# Side-chain variation in a minibinder against ribosomal protein L7/L12

The target is ribosomal protein L7/L12 from Streptomyces, possibly a single domain of it. Its site is a largely helical surface that mixes hydrophobic side chains with arginines.

Target sequence: MTDGYFLLVCDDVPHDVVLTDPGVRVMDVVRVVRRLTGLSLWHSRVLATRIPAVILTCVSEENAAAAASALRDAGARAETREHPEPYAPNH

Starting minibinder, 63 residues: SAEELVREIYSRLPEEYKPYFDDDMLNFIVEEVAKADSEEDQKKAAEAMYEDFLSGIEWHLSQ

The two are predicted to dock like this:
Amino acid sequence: MTDGYFLLVCDDVPHDVVLTDPGVRVMDVVRVVRRLTGLSLWHSRVLATRIPAVILTCVSEENAAAAASALRDAGARAETREHPEPYAPNH
Amino acid sequence: SAEELVREIYSRLPEEYKPYFDDDMLNFIVEEVAKADSEEDQKKAAEAMYEDFLSGIEWHLSQ
């Protein structure tokens, strides 16, 4: 019986968005990171320049894809990855 | 202009904060402020951008 976790009950597999390279238009990438995360401008610049950086965690596949696309449109390299479960008995 | 607003606020900053505002950051702030349609909205945008960036710097300095 599930313990009420949304992630455990839903068939959606949560995803993370990882920024791997901000590219040459760094401040354009910072603008996207700030919009996606809600973080301060200072923290968003830190995330965009201390790569690899997890920009979003535990989001839907659709939202992860959209976020990665926005980062790529700004000139960055980004990946989406399935988020590992903390209690995944088989990994 | 957006540049004048941003420079005015910069000039009033405590000296310890000025090194955090390099040319790339100042240009970014000017570009964001310039998106506003009126001088009043540009002033609000500039103040908001500075407050946002300074809050991150203050957190950094408190570590």

The site includes the target's nonpolar Met27, Leu41 and Trp42, polar Ser40 and His43, and positively charged Arg31, Arg34 and Arg45. The starting binder meets it mainly through helices 3 and 4. Every structure and binding outcome described here is computed, not measured. Each variant is made from, and compared with, the incumbent, the best design up to that point.

## 1. Positions 53, 56 and 57

Mutating binder phenylalanine 53 to isoleucine, glycine 56 to histidine and isoleucine 57 to tryptophan gives far lower predicted affinity. In the incumbent, Phe53 rests on the target's Leu41 and Trp42, Ile57 meets the same tryptophan, and Gly56 grazes it and target Ser40. The variant cannot be docked reliably, possibly because the surface cradling Trp42 is extensively reshaped.

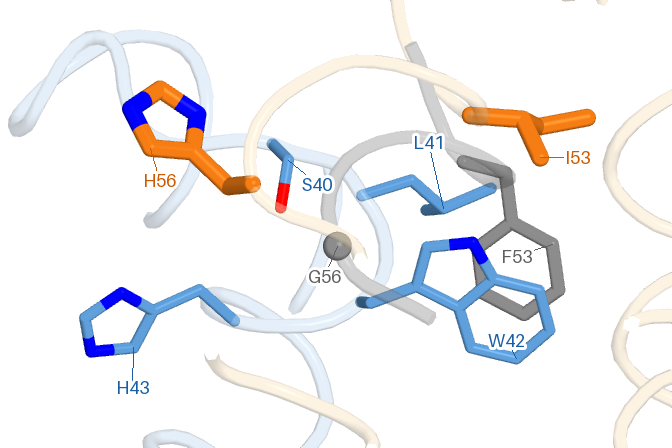
Phenylalanine 53 to isoleucine and glycine 56 to histidine, with old side chains gray, new ones orange, and target Ser40, Leu41, Trp42 and His43 blue. Here and below, any dashes link polar atoms that lie close in one sampled model; the text counts only contacts that most of the models share.

## 2. Positions 31 and 56

With binder glutamate 31 changed to arginine and glycine 56 to asparagine, predicted affinity is much lower. Glu31 forms a salt bridge with the target's Arg31, so the reversal would set like charges together, while Asn56 may crowd target Trp42. No dependable complex emerges to distinguish these explanations.

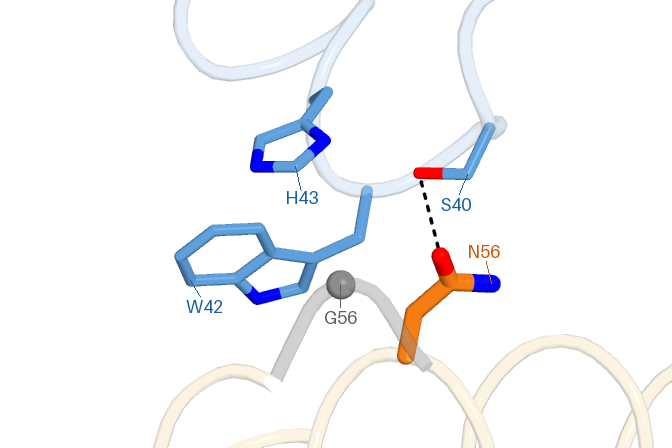
Glycine 56 to asparagine, beside target Ser40, Trp42 and His43.

## 3. Positions 35 and 52

Lysine 35 to alanine and aspartate 52 to alanine together lower predicted affinity sharply, leaving the binder's placement uncertain. Removing Lys35 should relieve repulsion from the target's Arg31, so suspicion falls on position 52. Asp52 pairs with target Arg34, lies against Ser40 and hydrogen-bonds to the Leu41 backbone, and a methyl group cannot replace its polar interactions.

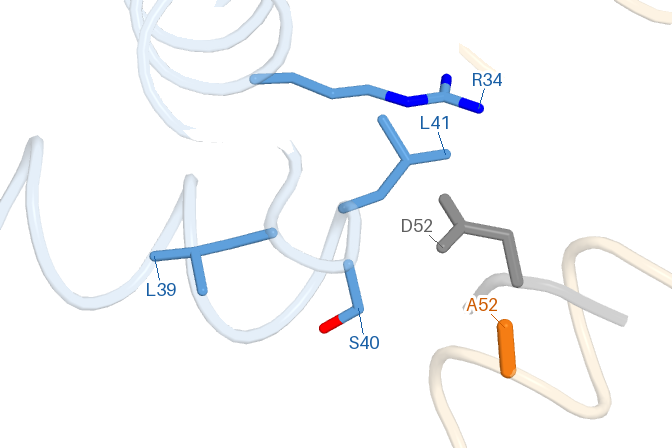
Aspartate 52 to alanine, with target Arg34, Leu39, Ser40 and Leu41.

## 4. Positions 25 and 56

Predicted affinity is far lower for methionine 25 to leucine combined with glycine 56 to tyrosine. The binder's Met25 nestles among the target's Met27, Leu41 and Arg45. Leucine preserves its hydrophobicity, making the bulky ring at position 56 the likelier obstacle, although the variant has no trustworthy bound structure to show this.

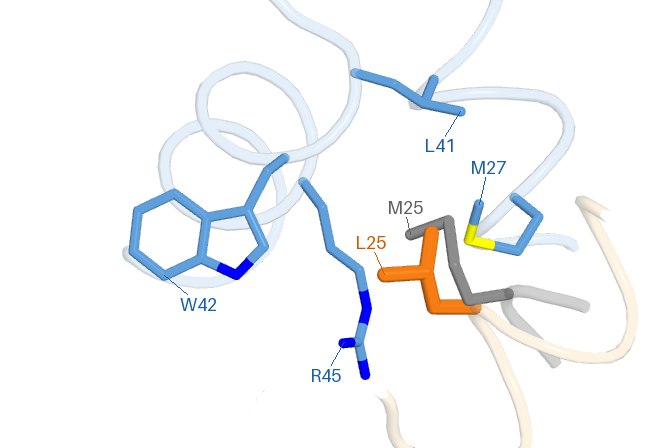
Methionine 25 to leucine, among target Met27, Leu41, Trp42 and Arg45.

## 5. Positions 56 and 59

This variant takes glycine 56 to histidine and tryptophan 59 to asparagine, and its predicted affinity is much lower. Trp59 offers the target's His43 a broad aromatic face that asparagine lacks, while His56 adds bulk near target Ser40 and Trp42. Either could explain why no convincing binding mode is found.

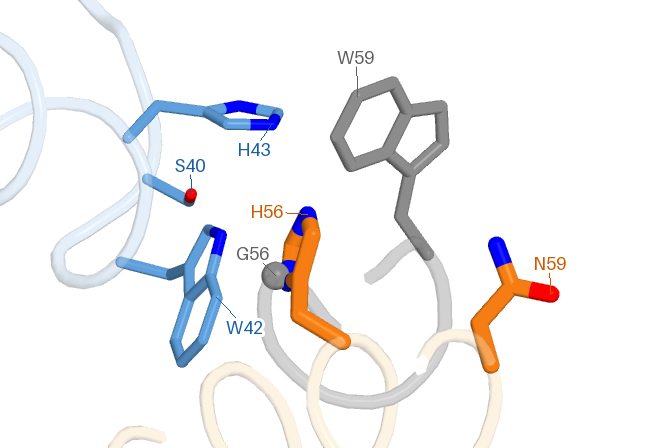
Glycine 56 to histidine and tryptophan 59 to asparagine, near target Ser40, Trp42 and His43.

## 6. Positions 54 and 58

Changing leucine 54 to isoleucine and glutamate 58 to aspartate gives higher predicted affinity, and the variant becomes the incumbent. Neither helix 4 position touches the target consistently, before or after, so contacts do not explain the gain.

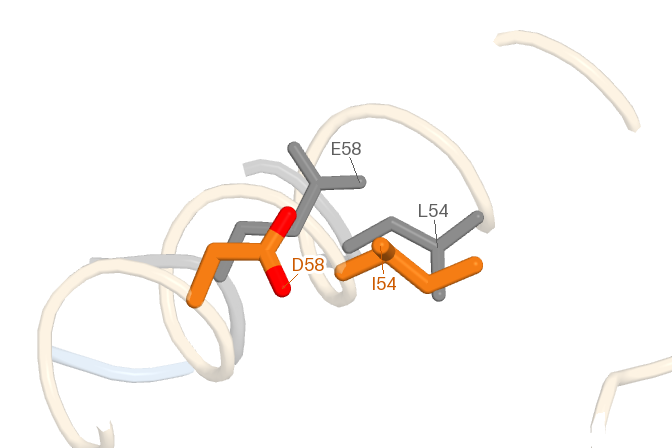
Leucine 54 to isoleucine and glutamate 58 to aspartate, with no target residue near enough to draw.

## 7. Positions 52 and 59

Aspartate 52 to leucine, paired with tryptophan 59 to serine, makes predicted affinity far lower. Leucine cannot reproduce the carboxylate's bonds to the target's Arg34 and Leu41 backbone, and serine is probably too small to cover target His43 as tryptophan does. The variant's own contacts cannot be assigned reliably.

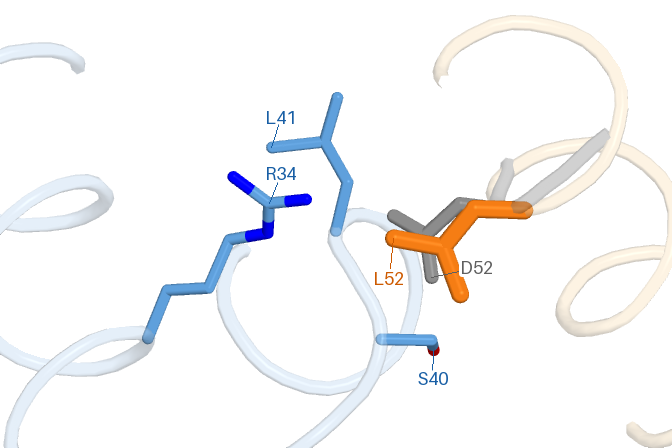
Aspartate 52 to leucine, superimposed on the incumbent's pose beside target Arg34, Ser40 and Leu41.

## 8. Positions 52 and 53

When aspartate 52 goes to isoleucine and phenylalanine 53 to arginine, predicted affinity is much lower and the docking is unresolved. The mutations appear to invert the local chemistry: a hydrocarbon replaces the acid facing the target's Arg34, and a positive charge replaces the ring on target Leu41 and Trp42.

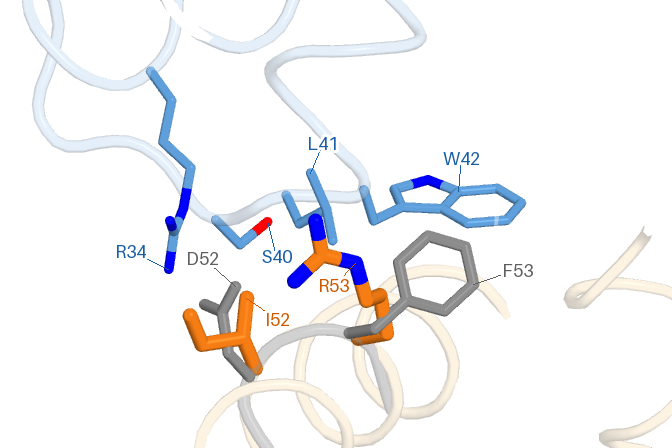
Aspartate 52 to isoleucine and phenylalanine 53 to arginine, overlaid on the incumbent's pose with target Arg34, Ser40, Leu41 and Trp42.

## 9. Positions 28 and 31

Phenylalanine 28 to histidine and glutamate 31 to tyrosine, both in binder helix 3, lower predicted affinity greatly. His28 keeps the phenylalanine's contacts with the target's Met27 and Leu41 but loses target Arg31. Tyr31 gives up the salt bridge to that arginine and finds no lasting partner. Both changes thus disengage the same target residue, a plausible source of the loss.

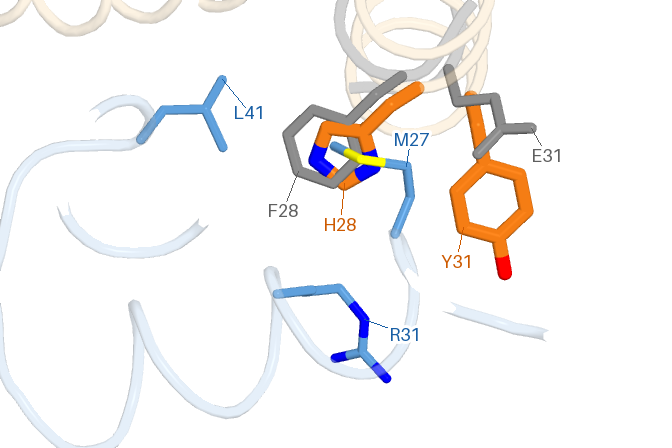
Phenylalanine 28 to histidine and glutamate 31 to tyrosine, facing target Met27, Arg31 and Leu41.

## 10. Positions 31 and 32

Mutating glutamate 31 to methionine and glutamate 32 to arginine yields far lower predicted affinity, with no credible complex. Both binder glutamates form salt bridges to the target's Arg31. Replacing them removes that attraction and adds positive charge where the binder's Lys35 already lies nearby, probably making the region repulsive.

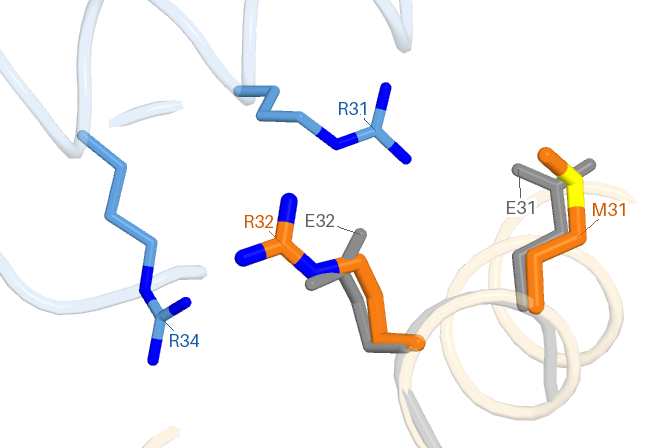
Glutamate 31 to methionine and glutamate 32 to arginine, placed in the incumbent's pose by target Arg31 and Arg34.

## 11. Positions 25, 31 and 60

With methionine 25 changed to isoleucine, glutamate 31 to glutamine and histidine 60 to glutamine, predicted affinity is higher, and all three mutations are carried forward. Ile25 retains the target's Leu41 and Arg45 but leaves Met27. Gln31 holds target Arg31 through a hydrogen bond instead of a salt bridge, and Gln60 stays against target Trp42.

Elsewhere, binder Asp24 gains a salt bridge to target Arg45, and binder Met49 settles against target Arg34 as Asp52 loses its bridge there. The mutated residues acquire no new partners, so the benefit may come from this wider adjustment, for which no single mutation can be credited.

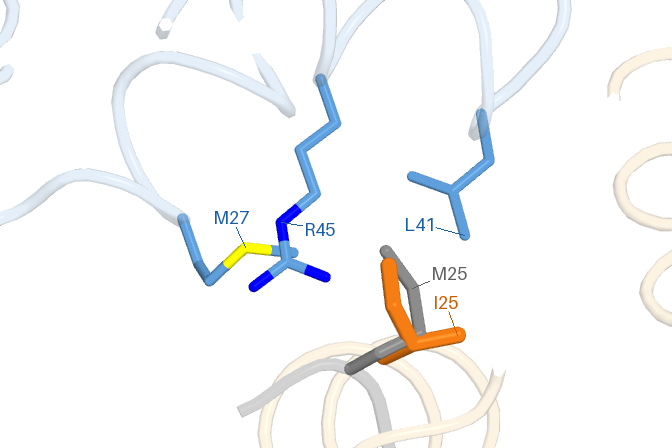
Methionine 25 to isoleucine, with target Met27, Leu41 and Arg45.

## 12. Positions 22 and 25

Aspartate 22 to phenylalanine and isoleucine 25 to tyrosine leave predicted affinity much lower. In a binder loop, Phe22 trades a salt bridge with the target's Arg45 for packing on Arg45 and Trp42, while Tyr25 adds target Met27 and Trp42 to the isoleucine's partners. Binder Asp52 regains target Arg34, and Trp59 reaches target Trp42 and Val46. However, Gln31 loses target Arg31 and Phe53 loses target Leu41. The extra contact apparently fails to repay what it displaces.

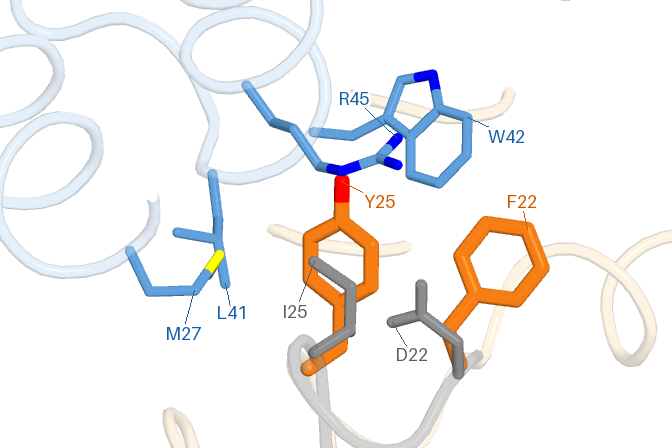
Aspartate 22 to phenylalanine and isoleucine 25 to tyrosine, against target Met27, Leu41, Trp42 and Arg45.

## 13. Positions 25 and 31

For isoleucine 25 to serine with glutamine 31 to methionine, predicted affinity is lower. Ser25 hydrogen-bonds to the target's Arg45 but no longer covers Leu41, and Met31 forfeits the hydrogen bond to target Arg31. Binder Asp52 recovers its bridge to target Arg34 and Trp59 picks up target Val46, which may soften the loss.

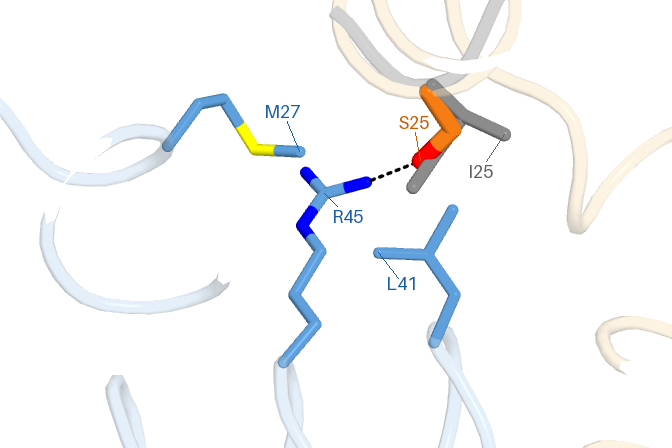
Isoleucine 25 to serine, near target Met27, Leu41 and Arg45.

## 14. Positions 22 and 56

Taking aspartate 22 to tryptophan and glycine 56 to arginine lowers predicted affinity steeply, and the binder has no well-defined placement. The first mutation removes a salt bridge to the target's Arg45. The second puts a long, positive side chain where glycine just brushes target Ser40 and Trp42, and where space may be scarce.

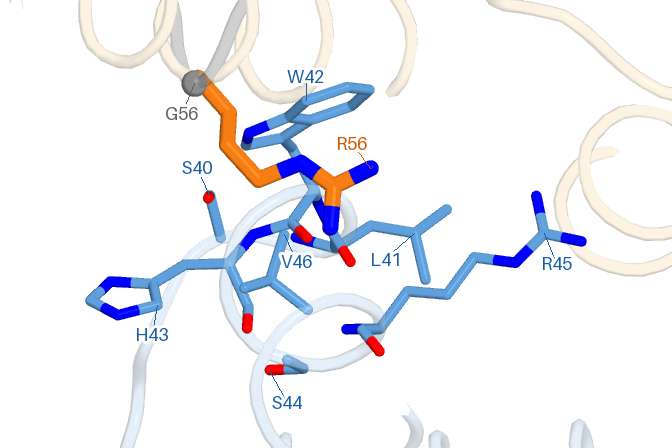
Glycine 56 to arginine, superimposed on the incumbent's pose along target Ser40 through Val46.

## 15. Positions 28 and 53

Phenylalanine 28 to leucine and phenylalanine 53 to asparagine give far lower predicted affinity. Leu28 keeps the ring's partners and adds target Val30, while Asn53 exchanges packing on the target's Leu41 and Trp42 for hydrogen bonds to their backbone. Although binder Met49 gains Leu41, Asp52 loses its hydrogen bond there, and the bridges from binder Asp24 and Glu32 to target Arg45 and Arg31 disappear. One or both rings may therefore help align the surrounding polar contacts.

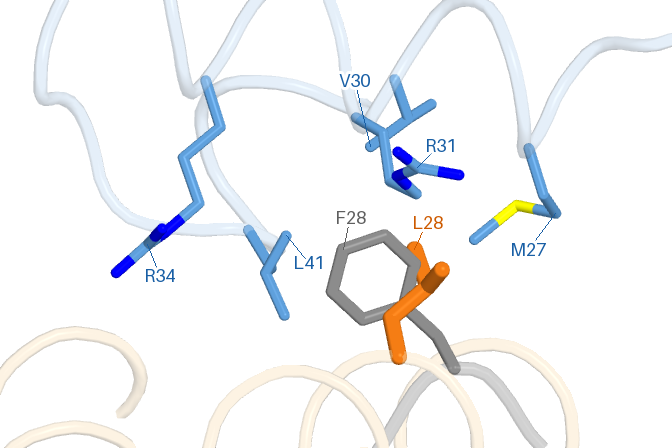
Phenylalanine 28 to leucine, among target Met27, Val30, Arg31, Arg34 and Leu41.

## 16. Positions 49 and 57

After mutation of methionine 49 to isoleucine and isoleucine 57 to lysine, predicted affinity is much lower. The shorter, branched Ile49 may not reach the target's Arg34 as methionine does, and Lys57 brings charge to a hydrophobic contact with target Trp42. Without a reliable bound model, both readings remain tentative.

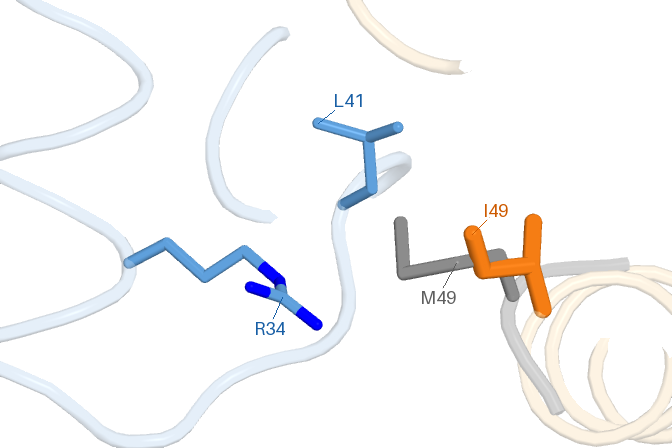
Methionine 49 to isoleucine, overlaid on the incumbent's pose with target Arg34 and Leu41.

## 17. Positions 25, 28 and 60

Combining isoleucine 25 to tryptophan, phenylalanine 28 to glutamine and glutamine 60 to tryptophan makes predicted affinity far lower and the binding geometry uncertain. Ile25 and Phe28 both cover the target's Leu41, and their replacements may be too large and too polar, respectively. Trp60 also adds bulk where glutamine meets target Trp42.

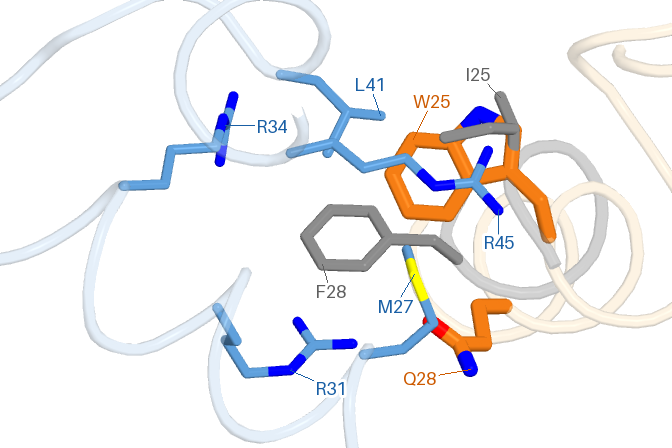
Isoleucine 25 to tryptophan and phenylalanine 28 to glutamine, placed in the incumbent's pose by target Met27, Arg31, Arg34, Leu41 and Arg45.

## 18. Positions 10 and 60

Tyrosine 10 to phenylalanine and glutamine 60 to histidine produce higher predicted affinity, and both are kept. Position 10, in helix 1, makes no persistent target contact in either form, and the restored His60 lies on the target's Trp42 as glutamine does. Binder Ile25 now reaches target Trp42, Phe28 reaches target Arg34, and Ile29 meets target Leu41 as Phe53 leaves it. This suggests a closer seating of helix 3, though the two mutations' contributions cannot be separated.

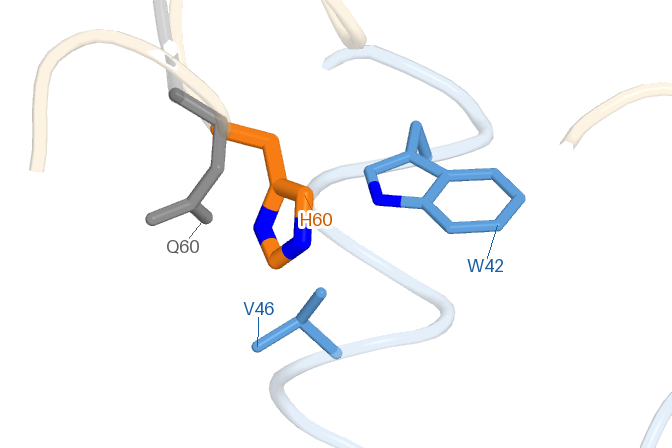
Glutamine 60 to histidine, beside target Trp42 and Val46.

## The resulting design and the target's preferences

Variant 18 is the best overall, with far higher predicted affinity than the starting design, from which it differs by Phe10, Ile25, Gln31, Ile54 and Asp58. Its interface is modelled with confidence.

Final sequence: SAEELVREIFSRLPEEYKPYFDDDILNFIVQEVAKADSEEDQKKAAEAMYEDFISGIDWHLSQ

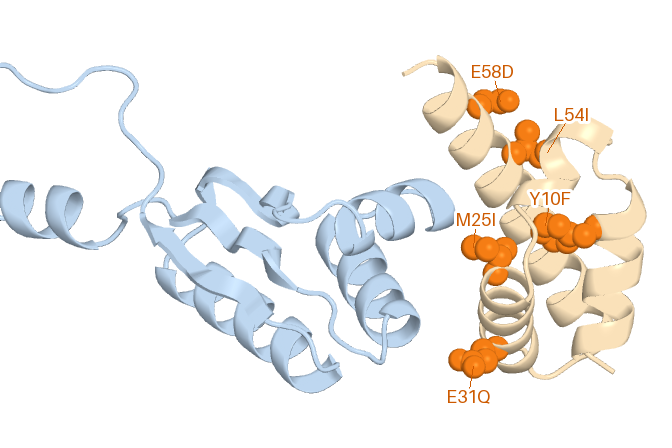
The whole final complex, with the target pale blue, the binder pale orange and side chains that differ from the start as orange spheres.

The predictions favor a hydrophobic centre over the target's Leu41 and Trp42. Binder Ile25, Phe28, Ile29 and Met49 cover the leucine, while Tyr20, Ile25, Phe53, Ile57 and His60 surround the tryptophan, and Trp59 lies on target His43 and Val46. The preferred pattern is a medium-sized hydrophobic residue at 25, phenylalanines at 28 and 53, and nonpolar bulk at 57 and 59.

Around this centre, they favor acidic or hydrogen-bonding partners for the target's arginines: binder Asp22 and Asp24 for Arg45, Gln31 and Glu32 for Arg31, and Asp52 for Arg34 and the Leu41 backbone.

Because mutations always come in groups, the cautions for individual positions are inferences. Every variant that replaces binder Asp52 or gives Gly56 a side chain has far lower predicted affinity, so both are best retained. The predictions also argue against positive charge at binder positions 31 and 32, large aromatic rings at 22 and 25, and polar replacements for Phe28, Phe53, Ile57 and Trp59.